The binder covered an acidic helical face of Cytochrome C2 from Pseudomonadota, together with neighboring loops and the target's C-terminal tail. It was an antibody Fv, numbered here sequentially along each chain. All structures were computed, and every outcome was judged from those modelled interfaces rather than measured.

Target sequence: MSIQRIQPNSRLSRALVYDGRVYVTGQVARNRVQDVFAQTTEVLGLIDELLEESGSDKNHILFAQIWLRNIEADFAQMNAAWEAWIEDGHVPARATVEAKLAAPDILVEIAVTAATVKE

Starting binder and first baseline: VH: QVQLVQSGAEVKKPGSSVKVSCKASGGTFGSRRINWVRQAPGQGLEWMGGILPISGTANYAQKFQGRVTITADKSTSTAYMELSSLRSEDTAVYYCARRLPQIPKDGGRTTVWGQGTTVTVSS VL: QSVLTQPPSASGTPGQRVTISCSGSSSIMLSNYINWYQQLPGTAPKLLIYDDDKRASGVPDRFSGSKSGTSASLAISGLQSEDEADYYCAARDLALRVWVFGGGIKLTVL

Backbone model:
């Protein structure tokens, strides 16, 4: 059983597939002039793309770790984007905490673990 | 070497429907989205919708919402696009396409397109 | 309502370098990767460039892509007669979960 590495570079792989599991590196928005709702929407789209490339989808997410730069200010709008994205009956386990992210204009970062789909 | 082979050309009357097939071979079927794109004569490319076959989840361009249905049959590795209430403006070549996974040893990513299916809607 | 805009045509002579442009709103261009497709007459499109600047499998290095601000470019160096085709920019809009194509540009090789 081998590790598949999705979009590797010298520092990390954007996703890994091993033993029926997908590990997606924490995603941040590229367009950072946007508010947290729009940054979250972009991040979730990046996760969709990586899950598809890894033989999974958002309905097979097992766990999502969410980091917010300012949880008091941004929790509600991040959740609005999340709830618009999540499909009924496929809600993953989730943790949301505050963190000083890698740059001041990064408002949200999300990492997920998912199960691969049979094929 | 992944291939997408589409069903043959069709001539349809206004108000009817058409169902175009797209059979995938040479790779995994279920875990990659299949997209449908059309091109009217002398016009550009227009995305209609797509499906992730393993989940059966489809999404559609707003323009086609309510008229298009995209499905997949995993047992035959075939995706289908059905367009109803046909009009003369629906005369086009209909393509299926899917993105292949990026494999570091194989170099870059690619997208595979079917050969196209001409649908002519004539009164 | 995502829109990608391309000029309708361009031309060049063999051996020349040509640049083909694509523009859009800040929301589509800053949040999304731009892909480029070549379509030869009577054939299905073929992926040339993905994720702004990465060449697809089998594409020669005389094709290159770039993006700066709200503008993306496909450059073709050492222009050849077989490069005469339609060229489309495209984006997979992450927010709307749709695939958006520019109107296409007809490149003529003189």
């Amino acid at each position: 059983m081998s590790i598949q590495r999705i979009q590797p570079n010298s520092r990390l792989s954007r996703a890994l597939v091993y033993d029926g599991r997908v590990y997606v590196t924490g995603q941040v928005a590229r367009n950072r002039v946007q508010d947290v709702f729009a940054q979250t929407t972009e991040v979730l789209g990046l996760i969709d793309e990586l899950l598809e490339e890894s033989g999974s989808d958002k309905n097979h997410i097992l766990f999502a770790q969410i980091w917010l730069r300012n949880i008091e200010a941004d929790f509600a709008q991040m959740n609005a984007a999340w709830e618009a994205w999540i499909e009924d009956g496929h809600v993953p386990a989730r943790a949301t905490v505050e963190a000083k992210l890698a740059a001041p204009d990064i408002l949200v970062e999300i990492a997920v673990t998912a199960a691969t789909v049979k094929e | 070497q992944v291939q997408l082979v589409q069903s043959g050309a069709e001539v349809k009357k206004p108000g009817s429907s058409v169902k175009v097939s797209c059979k995938a071979s040479g790779g995994t079927f279920g875990s990659r989205r299949i997209n449908w794109v059309r091109q009217a004569p002398g016009q550009g490319l227009e995305w209609m919708g797509g499906i992730l076959p393993i989940s059966g989840t489809a999404n559609y361009a707003q323009k086609f919402q309510g008229r298009v249905t995209i499905t997949a049959d995993k047992s035959t590795s075939t995706a289908y696009m059905e367009l109803s209430s046909l009009r003369s403006e629906d005369t086009a070549v209909y393509y299926c396409a899917r993105r292949l996974p990026q494999i570091p040893k194989d170099g870059g990513r690619t997208t595979v397109w079917g050969q196209g299916t001409t649908v002519t809607v004539s009164s | 309502q995502s829109v990608l805009t391309q000029p309708p045509s361009a031309s060049g002579t063999p051996g020349q370098r040509v640049t083909i442009s694509c523009s859009g709103s800040s929301s589509i261009m800053l949040s999304n990767y731009i892909n480029w497709y070549q379509q030869l007459p009577g054939t299905a499109p073929k992926l040339l460039i993905y994720d702004d600047d990465k060449r697809a499998s089998g594409v020669p290095d005389r094709f290159s892509g770039s993006k700066s601000g709200t503008s993306a470019s496909l450059a073709i160096s050492g222009l050849q007669s077989e490069d005469e085709a339609d060229y489309y920019c495209a984006a997979r809009d992450l927010a709307l979960r749709v695939w958006v194509f520019g109107g296409g540009i007809k490149l003529t090789v003189l």

The first design combined heavy-chain Arg33Asn + Thr57His with light-chain Ser31Asp + Arg97Lys. The arginines had paired with target Glu52 and Asp48, the threonine had grazed Glu87, and the serine had hydrogen-bonded to Arg30, Asn31 and Glu42. The prediction was a large regression from the baseline. No reliable pose emerged, perhaps because the binder had become less positive against an acidic surface.

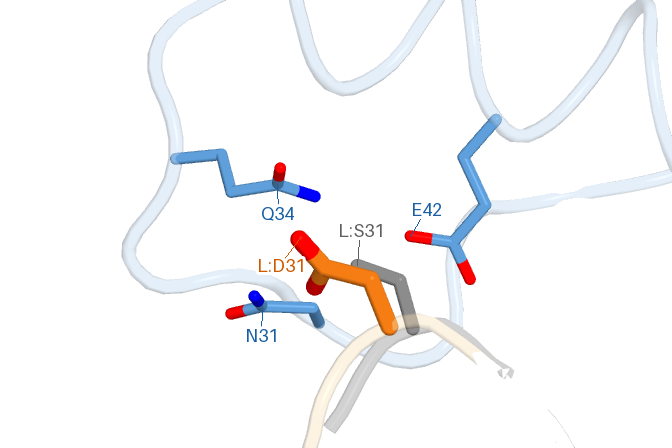
Light-chain Ser31Asp overlaid on the earlier pose, with the old side chain gray, the new orange, and target Asn31, Gln34 and Glu42 blue. Only one of the repeated predictions is pictured each time, with dashes for its possible hydrogen bonds; the description keeps to bonds found in a majority of the models.

Heavy-chain Gly30Asp + light-chain Asn32Ile replaced a glycine whose backbone bonded to target Glu119 and an asparagine grazing target Arg30. The pair likely disfavored complex formation strongly. The binder could not be placed confidently, and repulsion from Glu119 was one possible cause.

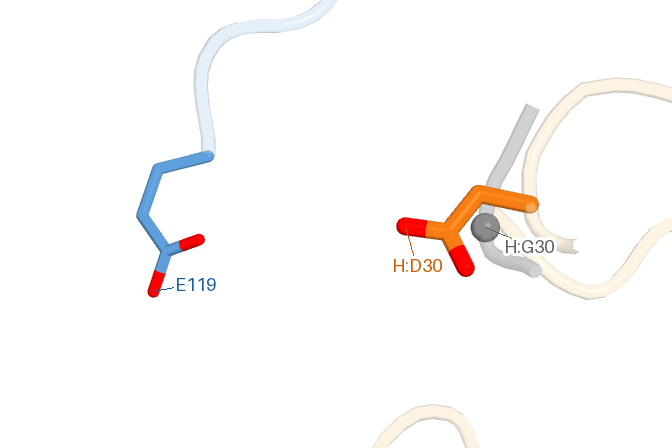
Heavy-chain Gly30Asp with target Glu119.

In heavy-chain Pro104Ser + light-chain Arg92Lys, the proline had lacked steady contacts, while the arginine had bridged target Glu49 and Glu52. The target was predicted to find this a tighter partner, and it became the baseline. Lysine kept both salt bridges and packed against Glu49, serine brushed target Pro8, and heavy-chain Gln102 gained a backbone bond to target Gln7. Removing proline may have relaxed the loop, though neither swap was isolated.

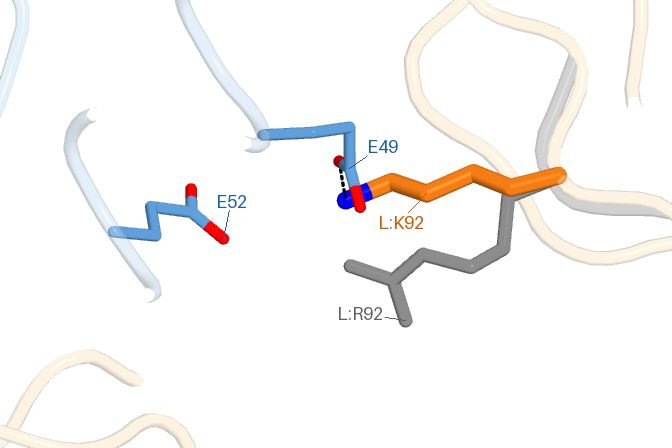
Light-chain Arg92Lys with target Glu49 and Glu52.

Heavy-chain Ile54Asn + Gly108Lys changed an isoleucine lying against target Val117, Lys118 and Glu119, and a glycine without steady contacts. The prediction was essentially level with the baseline, which stayed. Asparagine kept only Val117 and lysine found no partner, suggesting some tolerance at the target's tail.

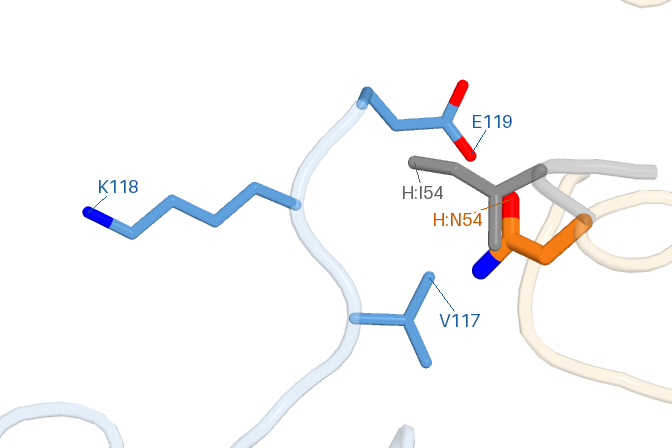
Heavy-chain Ile54Asn with target Val117, Lys118 and Glu119.

Heavy-chain Arg33Lys + light-chain Leu94Asp altered a bridge to target Glu52 and a leucine covering target Gly45, Leu46 and Glu49. Complex formation likely suffered greatly. No dependable pose remained, plausibly because aspartate put negative charge on a nonpolar patch bordered by acids.

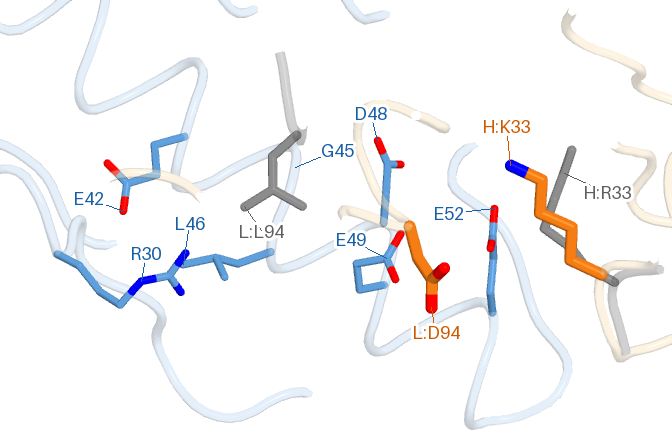
Light-chain Leu94Asp + heavy-chain Arg33Lys overlaid on the earlier pose, with target Gly45, Leu46, Glu49 and Glu52.

Heavy-chain Gly30Tyr + light-chain Leu94Tyr replaced that same leucine and the glycine now grazing target Glu119. The modelled result was a looser partner. The heavy-chain tyrosine bonded to Glu119 and the light-chain tyrosine retained the helix contacts, but heavy-chain Ile54 lost target Lys118 and Glu119. The larger rings may have fitted less comfortably.

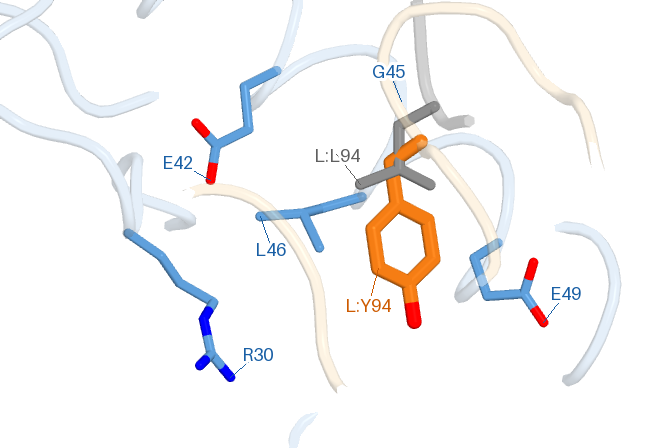
Light-chain Leu94Tyr with target Gly45, Leu46 and Glu49.

Heavy-chain Ser31Met + Lys105Phe changed a serine skimming target Glu52, Gly55 and Glu119, and a lysine skimming target Pro8 and Ser10. A regression was predicted. Methionine packed against target Gly55 and phenylalanine against Asn9 and Ser10, but heavy-chain Arg99 lost its bridge to target Glu49. Lost charge attraction may have outweighed added packing.

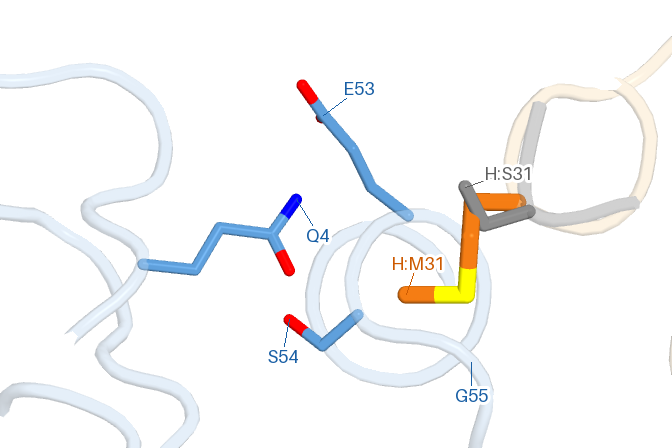
Heavy-chain Ser31Met, the old binder overlaid on the new pose, with target Glu53, Ser54 and Gly55.

Light-chain Leu30Gly + Lys92Asp replaced a leucine touching target Asn31 and the lysine bridging target Glu49 and Glu52. These swaps likely made complex formation much less favorable. No trustworthy pose appeared, consistent with lost packing and a charge reversal facing two glutamates.

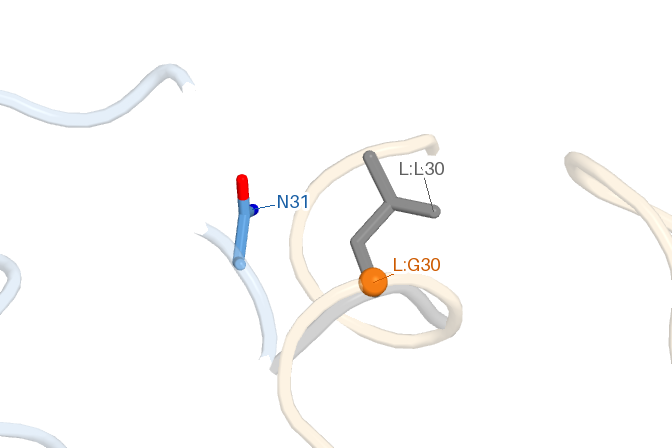
Light-chain Leu30Gly with target Asn31.

Next came heavy-chain Leu52Asn + Pro53Leu + Ser104Glu + Thr111Met. The leucine had brushed target Ser56 and Asp57, and the serine target Pro8; the others had no steady contacts. The design was computed to be a tighter partner, and all four swaps were carried forward. Asparagine hydrogen-bonded to target Glu52, and heavy-chain Ser31 gained a backbone bond to target Glu53. These polar contacts offered a plausible explanation, although no single swap could be credited.

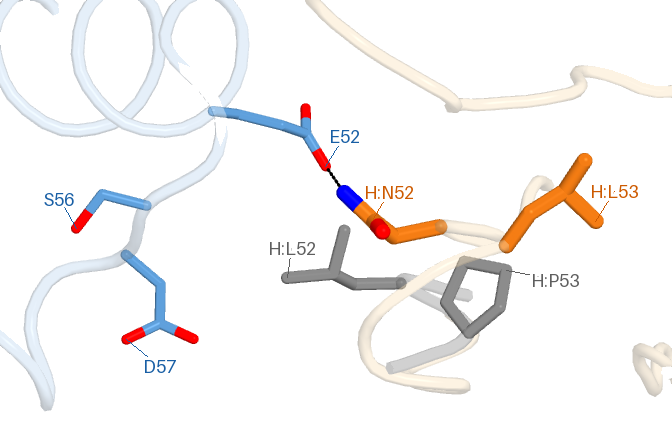
Heavy-chain Leu52Asn + Pro53Leu with target Glu52, Ser56 and Asp57.

Heavy-chain Phe29Tyr + Arg32Asn accompanied light-chain Ser31Lys + Tyr33Leu. On the target, phenylalanine had touched Gln4 and Ile6, arginine Glu119, serine Asn31 and Glu42, and tyrosine Arg30. The prediction fell far below the baseline. Leucine kept the Arg30 contact, but the Glu119 salt bridge and the packing on Ile6 disappeared, which probably contributed.

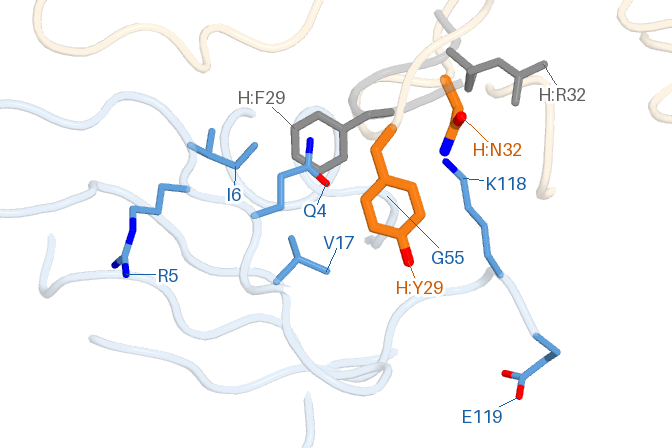
Heavy-chain Phe29Tyr + Arg32Asn with target Gln4, Ile6, Val17 and Glu119.

Heavy-chain Phe29Tyr + light-chain Arg97Tyr changed the same phenylalanine and an arginine now bridging target Glu52. The pair likely disfavored complex formation. The heavy-chain tyrosine kept target Gln4 but lost Ile6, while the light-chain tyrosine hydrogen-bonded to target Asp48, perhaps a poor substitute for a charge pair.

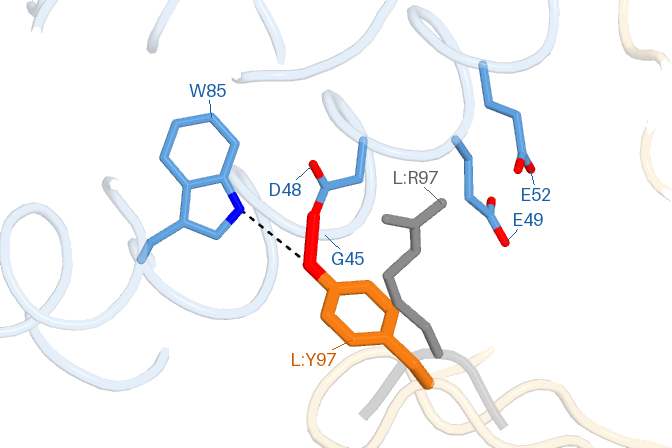
Light-chain Arg97Tyr with target Asp48 and Glu52.

Light-chain Ser26Asp + Leu30Ile involved a serine grazing target Asn31 and a leucine resting against it. Predicted binding was about unchanged, and the baseline stood. Both contacts persisted, suggesting that a similar aliphatic side chain could do the leucine's job.

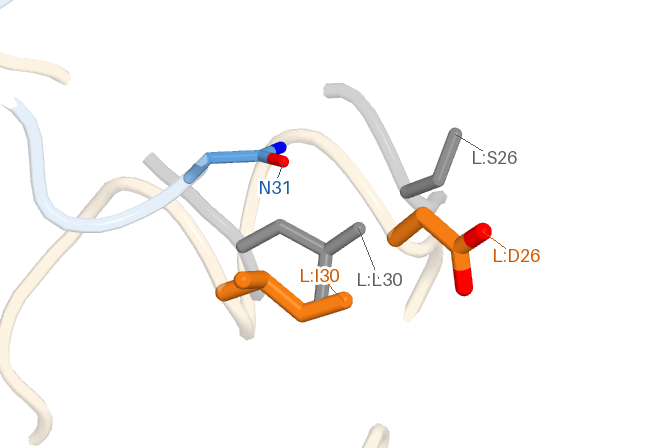
Light-chain Ser26Asp + Leu30Ile with target Asn31.

Heavy-chain Gln102Ser + Ile103Trp + Lys105Gln came with light-chain Tyr33Glu. The heavy-chain trio had lain along target Arg5 and Gln7 through Ser10, and the tyrosine against target Arg30. A large regression was computed. Serine bonded to target Gln7 and Glu53, tryptophan reached Gln4, and glutamate bridged Arg30. However, the new glutamine had no steady partner and heavy-chain Arg109 lost its bridge to target Glu53, losses that may have dominated.

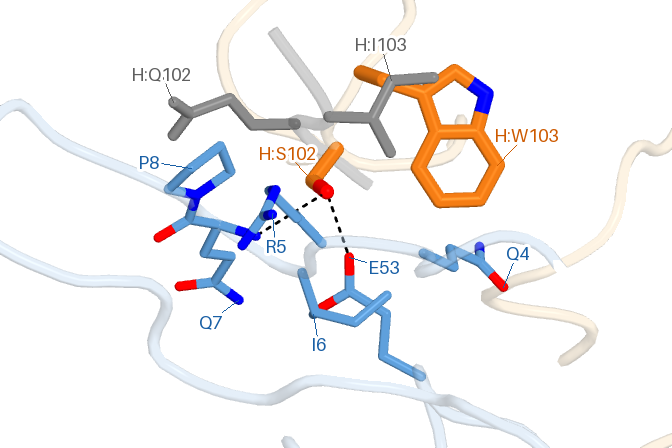
Heavy-chain Gln102Ser + Ile103Trp with target Gln4, Gln7, Pro8 and Glu53.

Heavy-chain Asn52His + Pro101Tyr + Lys105His + Arg109His followed. On the target, asparagine had engaged Glu52, proline Ile6 and Glu53, lysine Asn9 and Ser10, and arginine Glu53. The set likely hindered complex formation. The pose shifted, tyrosine spread over target Ile6 through Pro8, and salt bridges to Glu52 and Glu53 vanished. Mostly neutral histidines probably could not replace the lost charges.

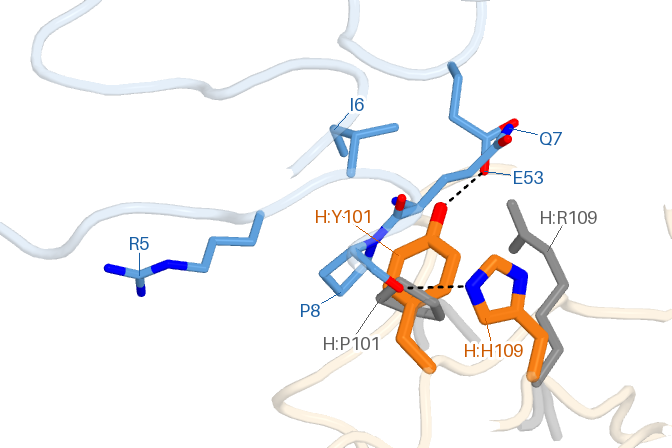
Heavy-chain Pro101Tyr + Arg109His, the old binder overlaid on the new pose, with target Ile6, Gln7, Pro8 and Glu53.

Heavy-chain Phe29Thr + Lys105Ser joined light-chain Asp52Tyr + Arg97Lys. The heavy-chain pair had covered target Gln4, Ile6, Asn9 and Ser10, and the light-chain pair had bridged target Arg30 and Glu52. The target was expected to find this a looser partner. Threonine bonded to target Gln4, serine touched Pro8, and lysine bridged Asp48. Uncovering Ile6 and losing the Arg30 bridge may have cost more than these contacts returned.

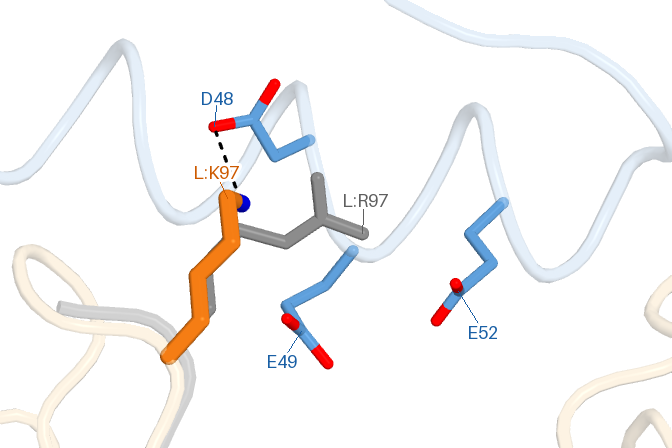
Light-chain Arg97Lys with target Asp48, Glu49 and Glu52.

Heavy-chain Asn52Leu + Lys105Asn changed the asparagine bonded to target Glu52 and the lysine against target Asn9 and Ser10. The prediction was a step down from the baseline. Leucine packed against target Glu52 and Asp57 without a hydrogen bond, and the new asparagine merely grazed target Pro8. Either swap could have been responsible.

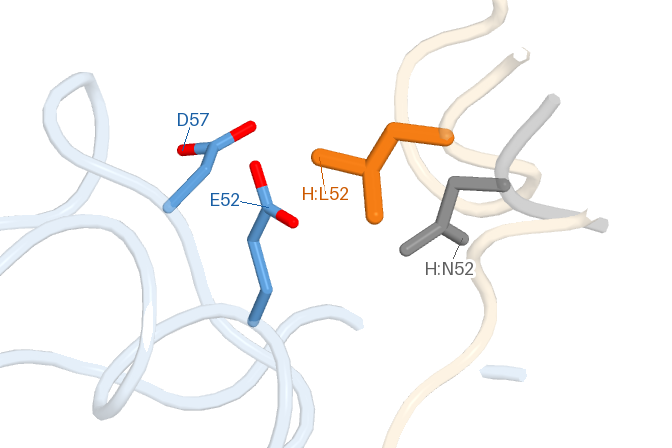
Heavy-chain Asn52Leu with target Glu52 and Asp57.

Heavy-chain Arg32Lys + Ile54Thr came with light-chain Ser31Asp + Arg97Ser. The heavy-chain pair had held target Val117 and Glu119, and the light-chain pair target Asn31, Glu42 and Glu52. Complex formation was likely strongly disfavored. Lysine preserved the Glu119 bridge and threonine still touched Val117, but aspartate sat near Glu42 and serine lost Glu52, pointing to poorer charge matching.

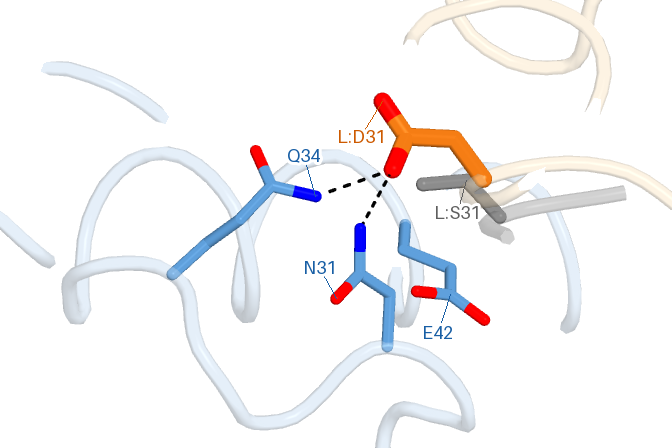
Light-chain Ser31Asp with target Asn31, Gln34 and Glu42.

The best design overall carried heavy-chain Leu52Asn + Pro53Leu + Pro104Glu + Thr111Met and light-chain Arg92Lys. It had a confidently modelled interface and was predicted to bind far better than the start.

Final sequence: VH: QVQLVQSGAEVKKPGSSVKVSCKASGGTFGSRRINWVRQAPGQGLEWMGGINLISGTANYAQKFQGRVTITADKSTSTAYMELSSLRSEDTAVYYCARRLPQIEKDGGRTMVWGQGTTVTVSS VL: QSVLTQPPSASGTPGQRVTISCSGSSSIMLSNYINWYQQLPGTAPKLLIYDDDKRASGVPDRFSGSKSGTSASLAISGLQSEDEADYYCAAKDLALRVWVFGGGIKLTVL

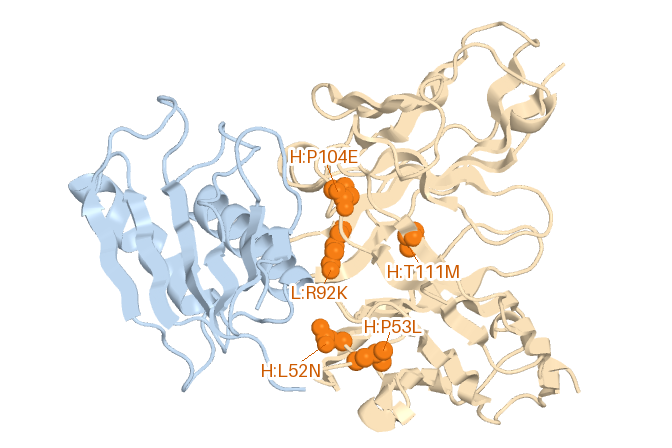
The whole final complex, with the target pale blue, the binder pale orange, and side chains differing from the start as orange spheres.

The predictions favored positive side chains facing the target's acids: heavy-chain Arg33 and light-chain Arg97 at Glu52, light-chain Lys92 at Glu49, heavy-chain Arg109 at Glu53, and heavy-chain Arg32 at Glu119. Heavy-chain Asn52 added a hydrogen bond to target Glu52, while light-chain Asp52 answered target Arg30.

Around those charges, they favored nonpolar packing by heavy-chain Phe29 and Pro101 on target Ile6, and by light-chain Leu94 on target Gly45 and Leu46. The long polar side chains of heavy-chain Gln102 and Lys105 followed the target loop from Gln7 to Ser10.

Designs fared worse when they put aspartate at light-chain positions 31, 92 or 94, neutralized the basic contacts, or replaced heavy-chain Phe29, even when new contacts formed. Because swaps always came in groups, each of these preferences remained an inference.